The protein component of ribonuclease P poses a problem of mixed chemistry. At this site, basic side chains such as lysine and arginine lie among acidic ones and a few hydrophobic residues, spread over helices, strands and loops. An antibody Fv has to accommodate all three kinds at once. The structures described here, and every gain, loss or lack of change, are computational estimates rather than measurements.

Target sequence: MPAAPRAARACRPDSTVDGARFERRARLVRKAEFQTVFDRAEKSADRYFTVLACSNSLEHARLGLAISKRNAKLAVLRNSIKRIIRESFRHQLATLGGVDFVVMARPGLSGVEHRLLFESLNRHWARLAKRCVRC

Starting Fv: VH: EVQLVESGGGLVQPGGSLRLSCAASGYSLYFQNVHWVRQAPGKGLEWVGMIDPRRGTTRFNPNFKDRFTISADTSKNTAYLQMNSLRAEDTAVYYCATEDWLWPEEIYWGQGTLVTVSS VL: DIQMTQSPSSLSASVGDRVTITCKSSQSIDDSDGFDVNYAWYQQKPGKAPKLLIYWIDILESGVPSRFSGSGSGTDFTLTISSLQPEDFATYYCQQTDDYKMTFGQGTKVEIK

Folding the sequences together gives this model.
Amino acid sequence: MPAAPRAARACRPDSTVDGARFERRARLVRKAEFQTVFDRAEKSADRYFTVLACSNSLEHARLGLAISKRNAKLAVLRNSIKRIIRESFRHQLATLGGVDFVVMARPGLSGVEHRLLFESLNRHWARLAKRCVRC
Amino acid sequence: EVQLVESGGGLVQPGGSLRLSCAASGYSLYFQNVHWVRQAPGKGLEWVGMIDPRRGTTRFNPNFKDRFTISADTSKNTAYLQMNSLRAEDTAVYYCATEDWLWPEEIYWGQGTLVTVSS
Amino acid sequence: DIQMTQSPSSLSASVGDRVTITCKSSQSIDDSDGFDVNYAWYQQKPGKAPKLLIYWIDILESGVPSRFSGSGSGTDFTLTISSLQPEDFATYYCQQTDDYKMTFGQGTKVEIK
């Protein structure tokens, strides 16, 4: 039931999530972009995730994923975690502003209820977006 | 091999000053939160404060803020605790501990250095 | 200004006993606005530096025996040793990190009966 409006230059008053608009420009892909975040970032961490955030010069947020084999040995687990992170980010994208995020998974996520992972990520987005408005 | 070594402890008179060193080898303090934690004889662990050498930012237990300062010299891979206006109550083993800023479970402790404040 | 209250302050136990140590924080982990909020348990033997056993409430540090476990939520946290061994006689500390500040409980001394 994807009733999201098409991505456009215009503002969206009721903030529906547009999954089709979570595209290349909302992803961090280059090593230099990750390194900038690692060098300058604010950090928010709990038992599930470490999330780094750094203001960018864009008008929209970007997401990078650093899900190591050390912390999630099985590829199916890493892919599941990545999907949860992307889904959570996509739902918040309209409210995050010009901030680059990098998400790292902590060990021990196998078997954790997905609701807890979403709740954790939502707290991280909110904390870091607020903190980076001042940076 | 990873090592963290405190030094500079010893006997000092009340009102005196002492500087403790926390030297790391085998890893860089640049990406570490460096904590000082003390333990008086027969007592528990008490956090003194910390420095983030990357930013130079410090946090202190309020009981020590006006008498103690924490600094770091990343070119020497060493952090420092400057203690002034020492009192008998400051007699303790002083530990440094380095906590990776990204992975806080990667924490290394020194063996401690004894400070004795006595007339 | 977080305070952590550990219970009991000491206990006597025999090898093979199940031991439970509790820690109560003055601030719920769910209500923290700080960064790097973490709950940990440390073991310390006389003349030695503290040794990390458990971090993030219930994650066992590498090399720590599986008889150690942690649990808790909100303000109440527990360290359990399922079958006490001779090498487990030590003092145990709960520790919370919030906004880079460490707070320790007062310690629980575990002695041989």

Numbering is sequential along each chain. Binder residues carry a VH or VL label, and unlabelled residues belong to the target.

In the starting model, CDR-H2 reached the stretch from Asp39 to Glu42, while CDR-H3 lay against Lys43, Leu52, Met104 and Arg106. CDR-L1 spanned Lys43, Ser44 and the helix bearing Arg127 and Arg131, and CDR-L2 covered Ala45 to Arg47.

The first design combined VH Pro104 to Glu, VL Phe35 to Asn, VL Asp36 to Ile and VL Asp58 to Thr. Predicted affinity fell, and no reliable pose emerged. VH Pro104 had only grazed Arg106, but VL Phe35 had packed against Lys43, Ser44, Leu128 and Arg131, and VL Asp36 and VL Asp58 had formed salt bridges with Lys43 and Arg47, respectively. Losing an aromatic ring along with these charge pairs was plausibly costly, though no single substitution could be blamed.

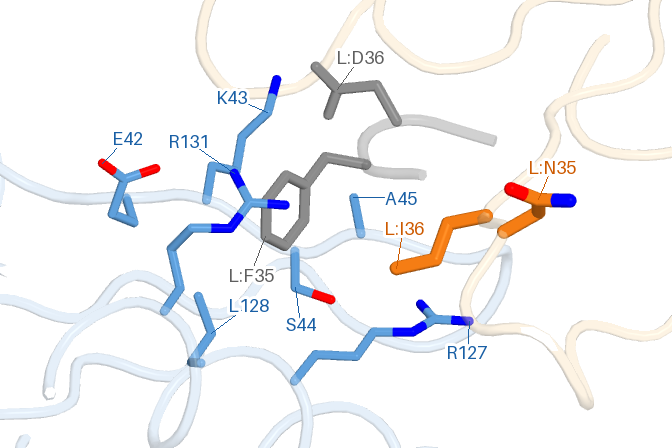
VL Asp36 to Ile and VL Phe35 to Asn, laid onto the earlier pose near Lys43, Ser44, Leu128 and Arg131, with old side chains gray, new ones orange and target residues blue. In every panel, a dashed line is a polar contact in that particular model; the text goes by what most predictions agree on, which may be fewer bonds.

VH Leu102 to Asp, in CDR-H3, reduced predicted binding. The leucine had rested on the strand residues Leu52 and Met104, whereas the variant could not be placed with confidence. A carboxylate is expensive to strip of water, and these hydrophobic neighbours probably offered nothing in return.

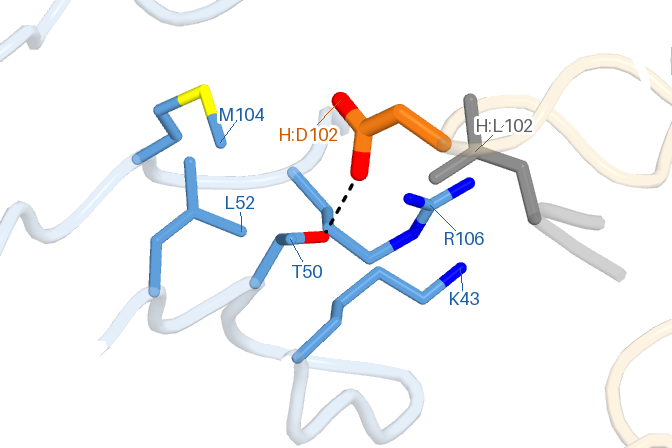
VH Leu102 to Asp beside Thr50, Leu52 and Met104.

With VH Tyr30 to Arg and VH Leu102 to Phe together, predicted affinity rose. In CDR-H1, where the tyrosine had lacked a stable partner, the arginine formed a salt bridge with Asp39. The phenylalanine kept Leu52 and Met104, reached Phe38 and hydrogen-bonded through its backbone to Thr50, while VH Trp103 gained packing on Ala105. Either the charge pair or the fuller hydrophobic contact could have helped. Both substitutions were carried forward in the best design so far.

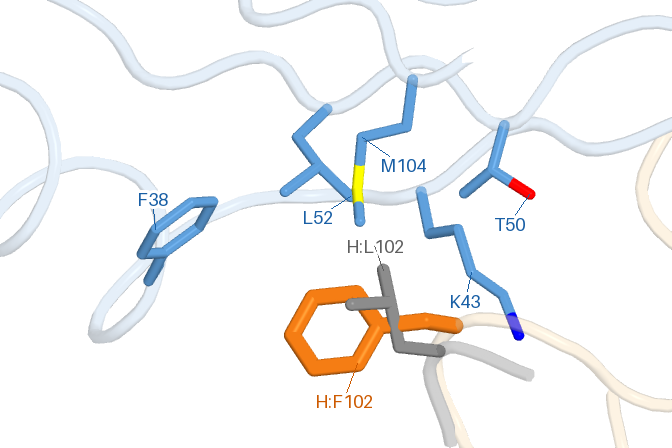
VH Leu102 to Phe among Phe38, Thr50, Leu52 and Met104.

Pairing VH Phe102 to Ala with VL Ile59 to Leu gave a far poorer predicted binder, with no dependable pose. A methyl group could hardly span Phe38, Leu52 and Met104 as the ring had. That was the likelier cause, but the CDR-L2 substitution might also have disturbed the packing of VL Ile59 on Arg47.

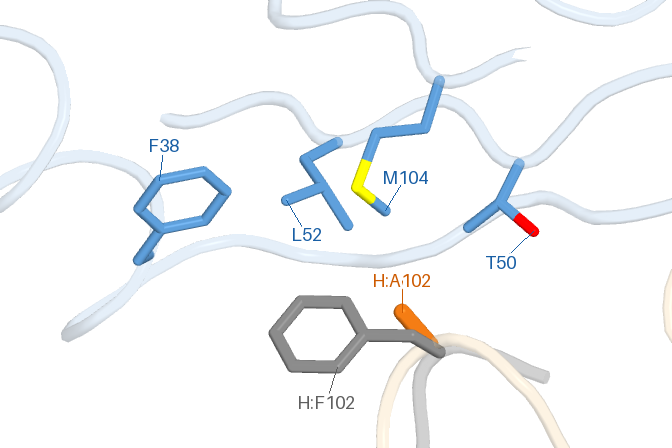
VH Phe102 to Ala facing Phe38, Leu52 and Met104.

VH Arg55 to Glu, in CDR-H2, lowered predicted affinity sharply. The arginine had made a salt bridge with Glu42 and a hydrogen bond to the Ala41 backbone. The variant had no trustworthy pose, but the charge reversal would presumably have set one acid against another.

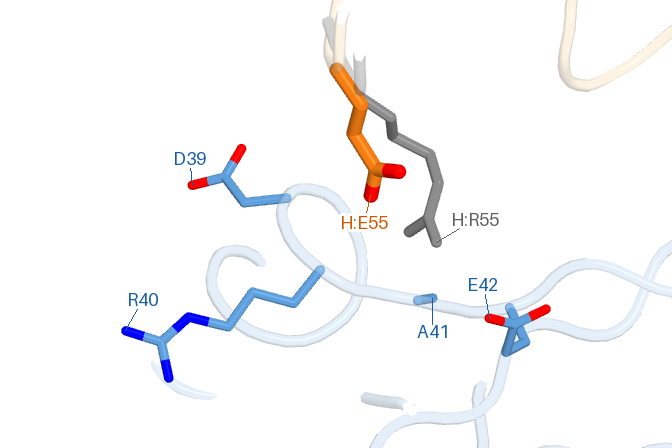
VH Arg55 to Glu near Ala41 and Glu42.

Predicted binding was also greatly reduced by VH Arg55 to Tyr, again without a convincing pose. Because tyrosine is neutral, repulsion alone could not account for both results. The position seemed to need what arginine supplied, a long cationic side chain able to engage Glu42 and the adjacent backbone.

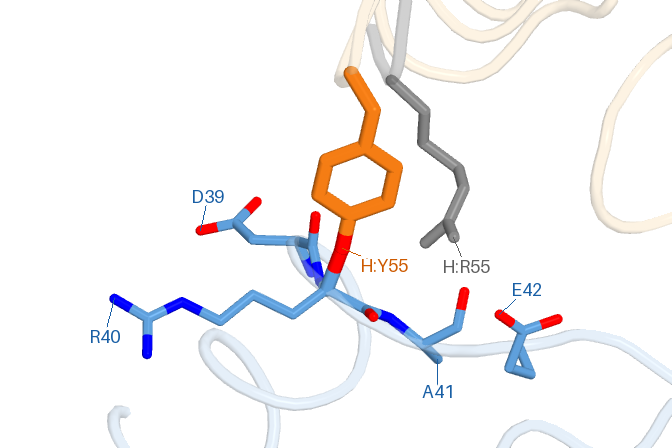
VH Arg55 to Tyr alongside Arg40, Ala41 and Glu42.

VL Asp36 to Asn, in CDR-L1, improved predicted binding. The salt bridge with Lys43 disappeared, but the amide kept a hydrogen bond to the Ala45 backbone, added one to Ser44 and packed against Arg127. Elsewhere, VH Glu106 paired with Arg70 and VL Phe35 met Asp46. An amide can donate as well as accept hydrogen bonds, which may have suited this strand better than a charge. The substitution was kept.

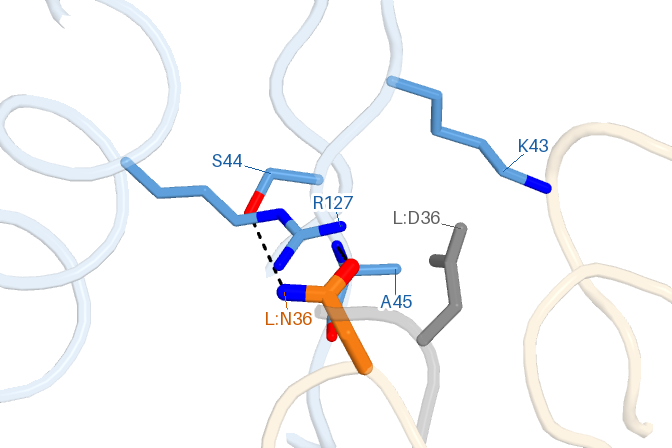
VL Asp36 to Asn among Lys43, Ser44, Ala45 and Arg127.

The next design joined VH Phe102 to Ile, VH Glu106 to Asp, VL Phe35 to Pro and VL Asn36 to Asp. Its predicted affinity was much lower. VH Ile102 retained Phe38, Thr50 and Met104 but missed Leu52, and the shorter VH Asp106 no longer paired with Arg70. VL Pro35 merely brushed Arg131, where the ring had covered Asp46, Arg123 and His124. VL Asp36 packed on Ala45 without the amide's hydrogen bonds. The cost could not be divided among these losses.

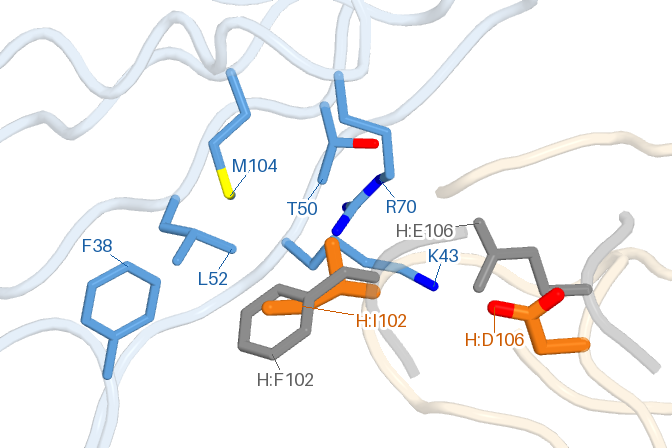
VH Phe102 to Ile and VH Glu106 to Asp, with Phe38, Leu52, Arg70 and Met104.

VL Asp33 to Lys, in CDR-L1, made a better predicted binder and was carried forward. Neither side chain held a persistent contact with the target, so the contacts did not explain the gain.

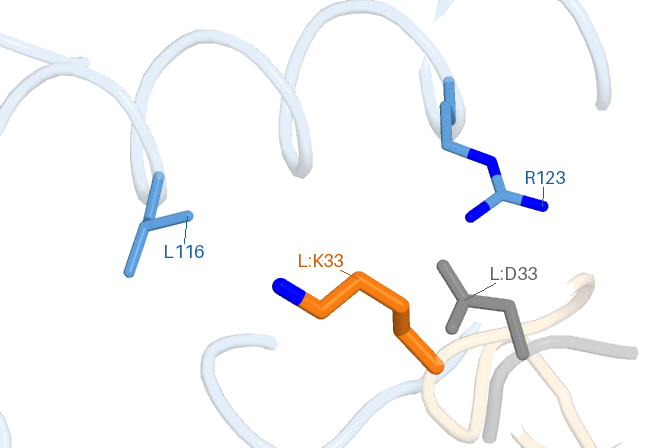
VL Asp33 to Lys, shown with Leu116 and Arg123.

After VL Phe35 to Val and VL Ile59 to Thr, predicted affinity fell steeply. The ring had lain on Arg123, His124 and Arg127, whereas the valine sat by Lys43, Ser44 and Arg131 in a shifted pose. The threonine gave up the packing on Arg47. VL Asn36 also lost its hydrogen bonds to Ser44 and Ala45, and VH Arg59 came close to the like-charged Arg131. Shrinking both hydrophobic side chains may have let the Fv slip.

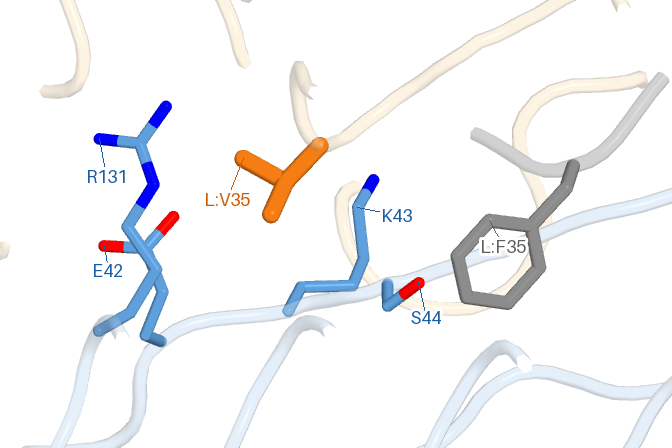
VL Phe35 to Val near Lys43, Ser44 and Arg131, with the old binder laid onto the new pose.

VH Phe102 to Leu, on its own, greatly reduced predicted binding. Leucine still touched Leu52 and Met104 but lost Phe38 and the backbone hydrogen bond to Thr50. The pose moved, taking VH Phe31 off Phe38 and VL Phe35 off Arg123 and His124. This reversion isolated the value of the ring and suggested that it helped seat the whole Fv.

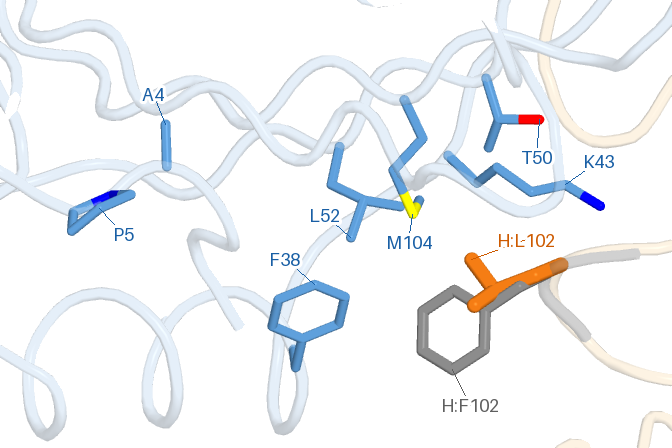
VH Phe102 to Leu amid Phe38, Thr50, Leu52 and Met104.

VH Phe102 to Ile likewise produced a far poorer predicted binder. Isoleucine held Phe38 and Met104 but lost Leu52 and the bond to Thr50, and the pose shifted again. Each aliphatic side chain had covered only part of the patch, so hydrophobicity without the breadth of the ring appeared insufficient.

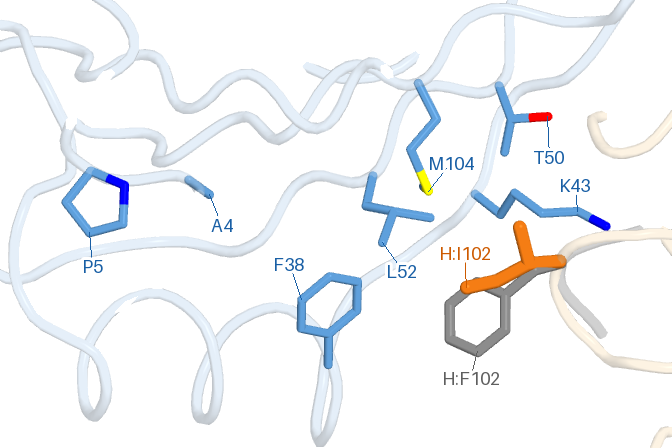
VH Phe102 to Ile against Phe38, Leu52 and Met104.

Another design combined VH Phe31 to Tyr, VH Trp101 to Leu, VL Asp31 to Pro and VL Ser32 to Glu. Predicted affinity was higher. VH Tyr31 preserved the packing on Phe38 and added hydrogen bonds to Gln35 and Asp39, as its hydroxyl would allow. VH Leu101 kept only the packing on Lys43, giving up the tryptophan's backbone bond to that residue and its contacts with Ala41 and Leu52. VL Pro31 made a backbone hydrogen bond to Arg127, where the aspartate had scarcely reached Arg123. VL Glu32 lost the serine's backbone bond to Arg123 and found no lasting partner. The new polar contacts may have outweighed the losses, but none was tested alone. All four substitutions entered the best design so far.

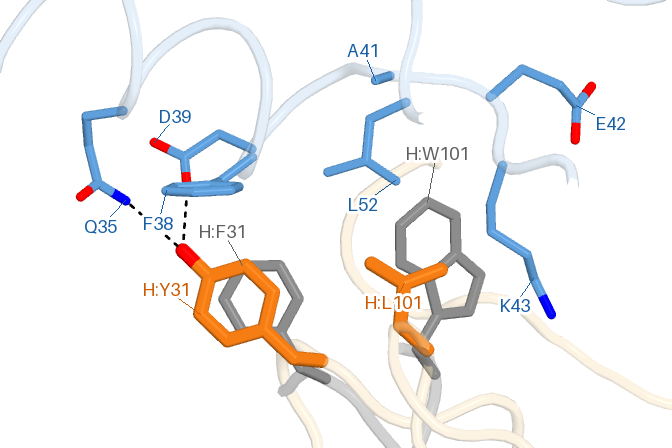
VH Trp101 to Leu and VH Phe31 to Tyr, with Gln35, Phe38, Asp39 and Lys43.

VL Phe35 to Ile together with VL Tyr100 to Asn reduced predicted binding. The phenylalanine had by then bridged Glu42 and Ser44 to Arg127, Leu128 and Arg131, while the isoleucine touched Ser44, Arg123 and His124. In CDR-L3, the tyrosine had packed on Glu42 and hydrogen-bonded to it and to the Lys43 backbone, but the short asparagine hardly met Lys43. Either loss could have mattered.

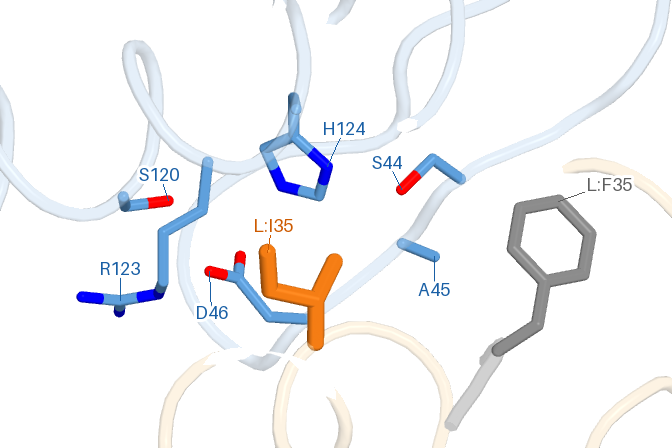
VL Phe35 to Ile near Ser44, Arg123 and His124, with the old binder laid onto the new pose.

Predicted affinity also fell with VL Phe35 to Ile alone. Of the ring's partners, only Ser44 and Arg127 remained. Despite new backbone bonds from VL Glu32 and VL Asn36, the hydrogen bonds from VL Pro31 to Arg127 and from VL Tyr100 to Glu42 were lost. A broad ring apparently filled the space between strand and helix better than a branched chain.

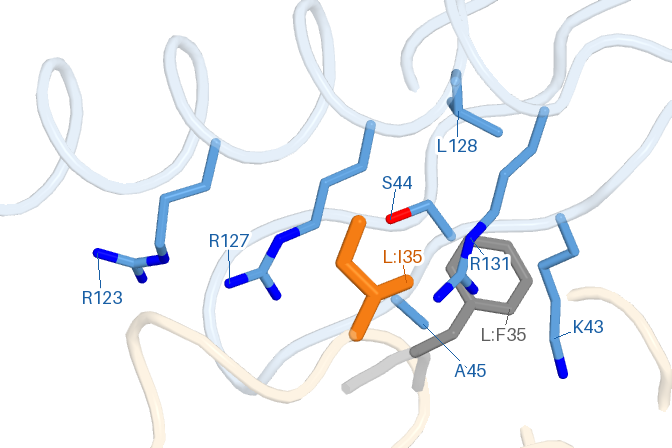
VL Phe35 to Ile among Ser44, Arg127, Leu128 and Arg131.

The best design overall carried VH Tyr30 to Arg, Phe31 to Tyr, Trp101 to Leu and Leu102 to Phe, with VL Asp31 to Pro, Ser32 to Glu, Asp33 to Lys and Asp36 to Asn. Its predicted affinity was far higher than that of the start, and its interface was modelled with confidence.

Final Fv: VH: EVQLVESGGGLVQPGGSLRLSCAASGYSLRYQNVHWVRQAPGKGLEWVGMIDPRRGTTRFNPNFKDRFTISADTSKNTAYLQMNSLRAEDTAVYYCATEDLFWPEEIYWGQGTLVTVSS VL: DIQMTQSPSSLSASVGDRVTITCKSSQSIDPEKGFNVNYAWYQQKPGKAPKLLIYWIDILESGVPSRFSGSGSGTDFTLTISSLQPEDFATYYCQQTDDYKMTFGQGTKVEIK

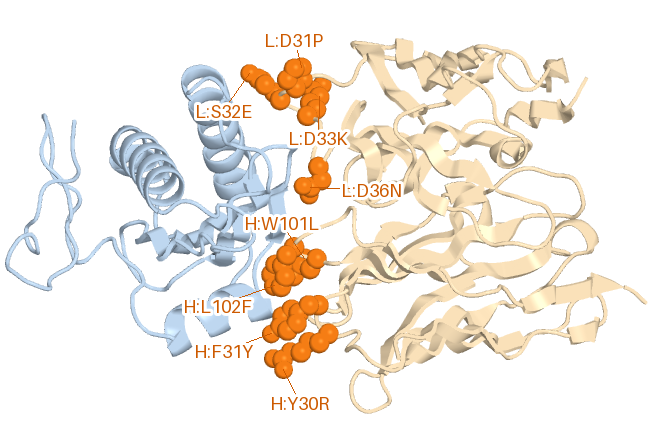
The whole final complex, with the target pale blue, the binder pale orange and side chains that differ from the start as orange spheres.

For this target, the predictions favored phenylalanine at VH 102, across Phe38, Leu52 and Met104, and at VL 35, between Ser44 and the Arg127 helix. They also favored arginine at VH 55 facing Glu42, a neutral amide at VL 36 along the Lys43 to Ala45 strand and, for unclear reasons, lysine over aspartate at VL 33. Support was less direct for VH Arg30 and VH Tyr31 near Asp39, VL Tyr100 at Glu42, and the acids VH Glu105, VL Asp58 and VL Asp99 opposite Arg106, Arg47 and Arg131, respectively. They disfavored smaller side chains in place of either phenylalanine, a carboxylate on the hydrophobic patch, and an acidic or neutral aromatic replacement for VH Arg55.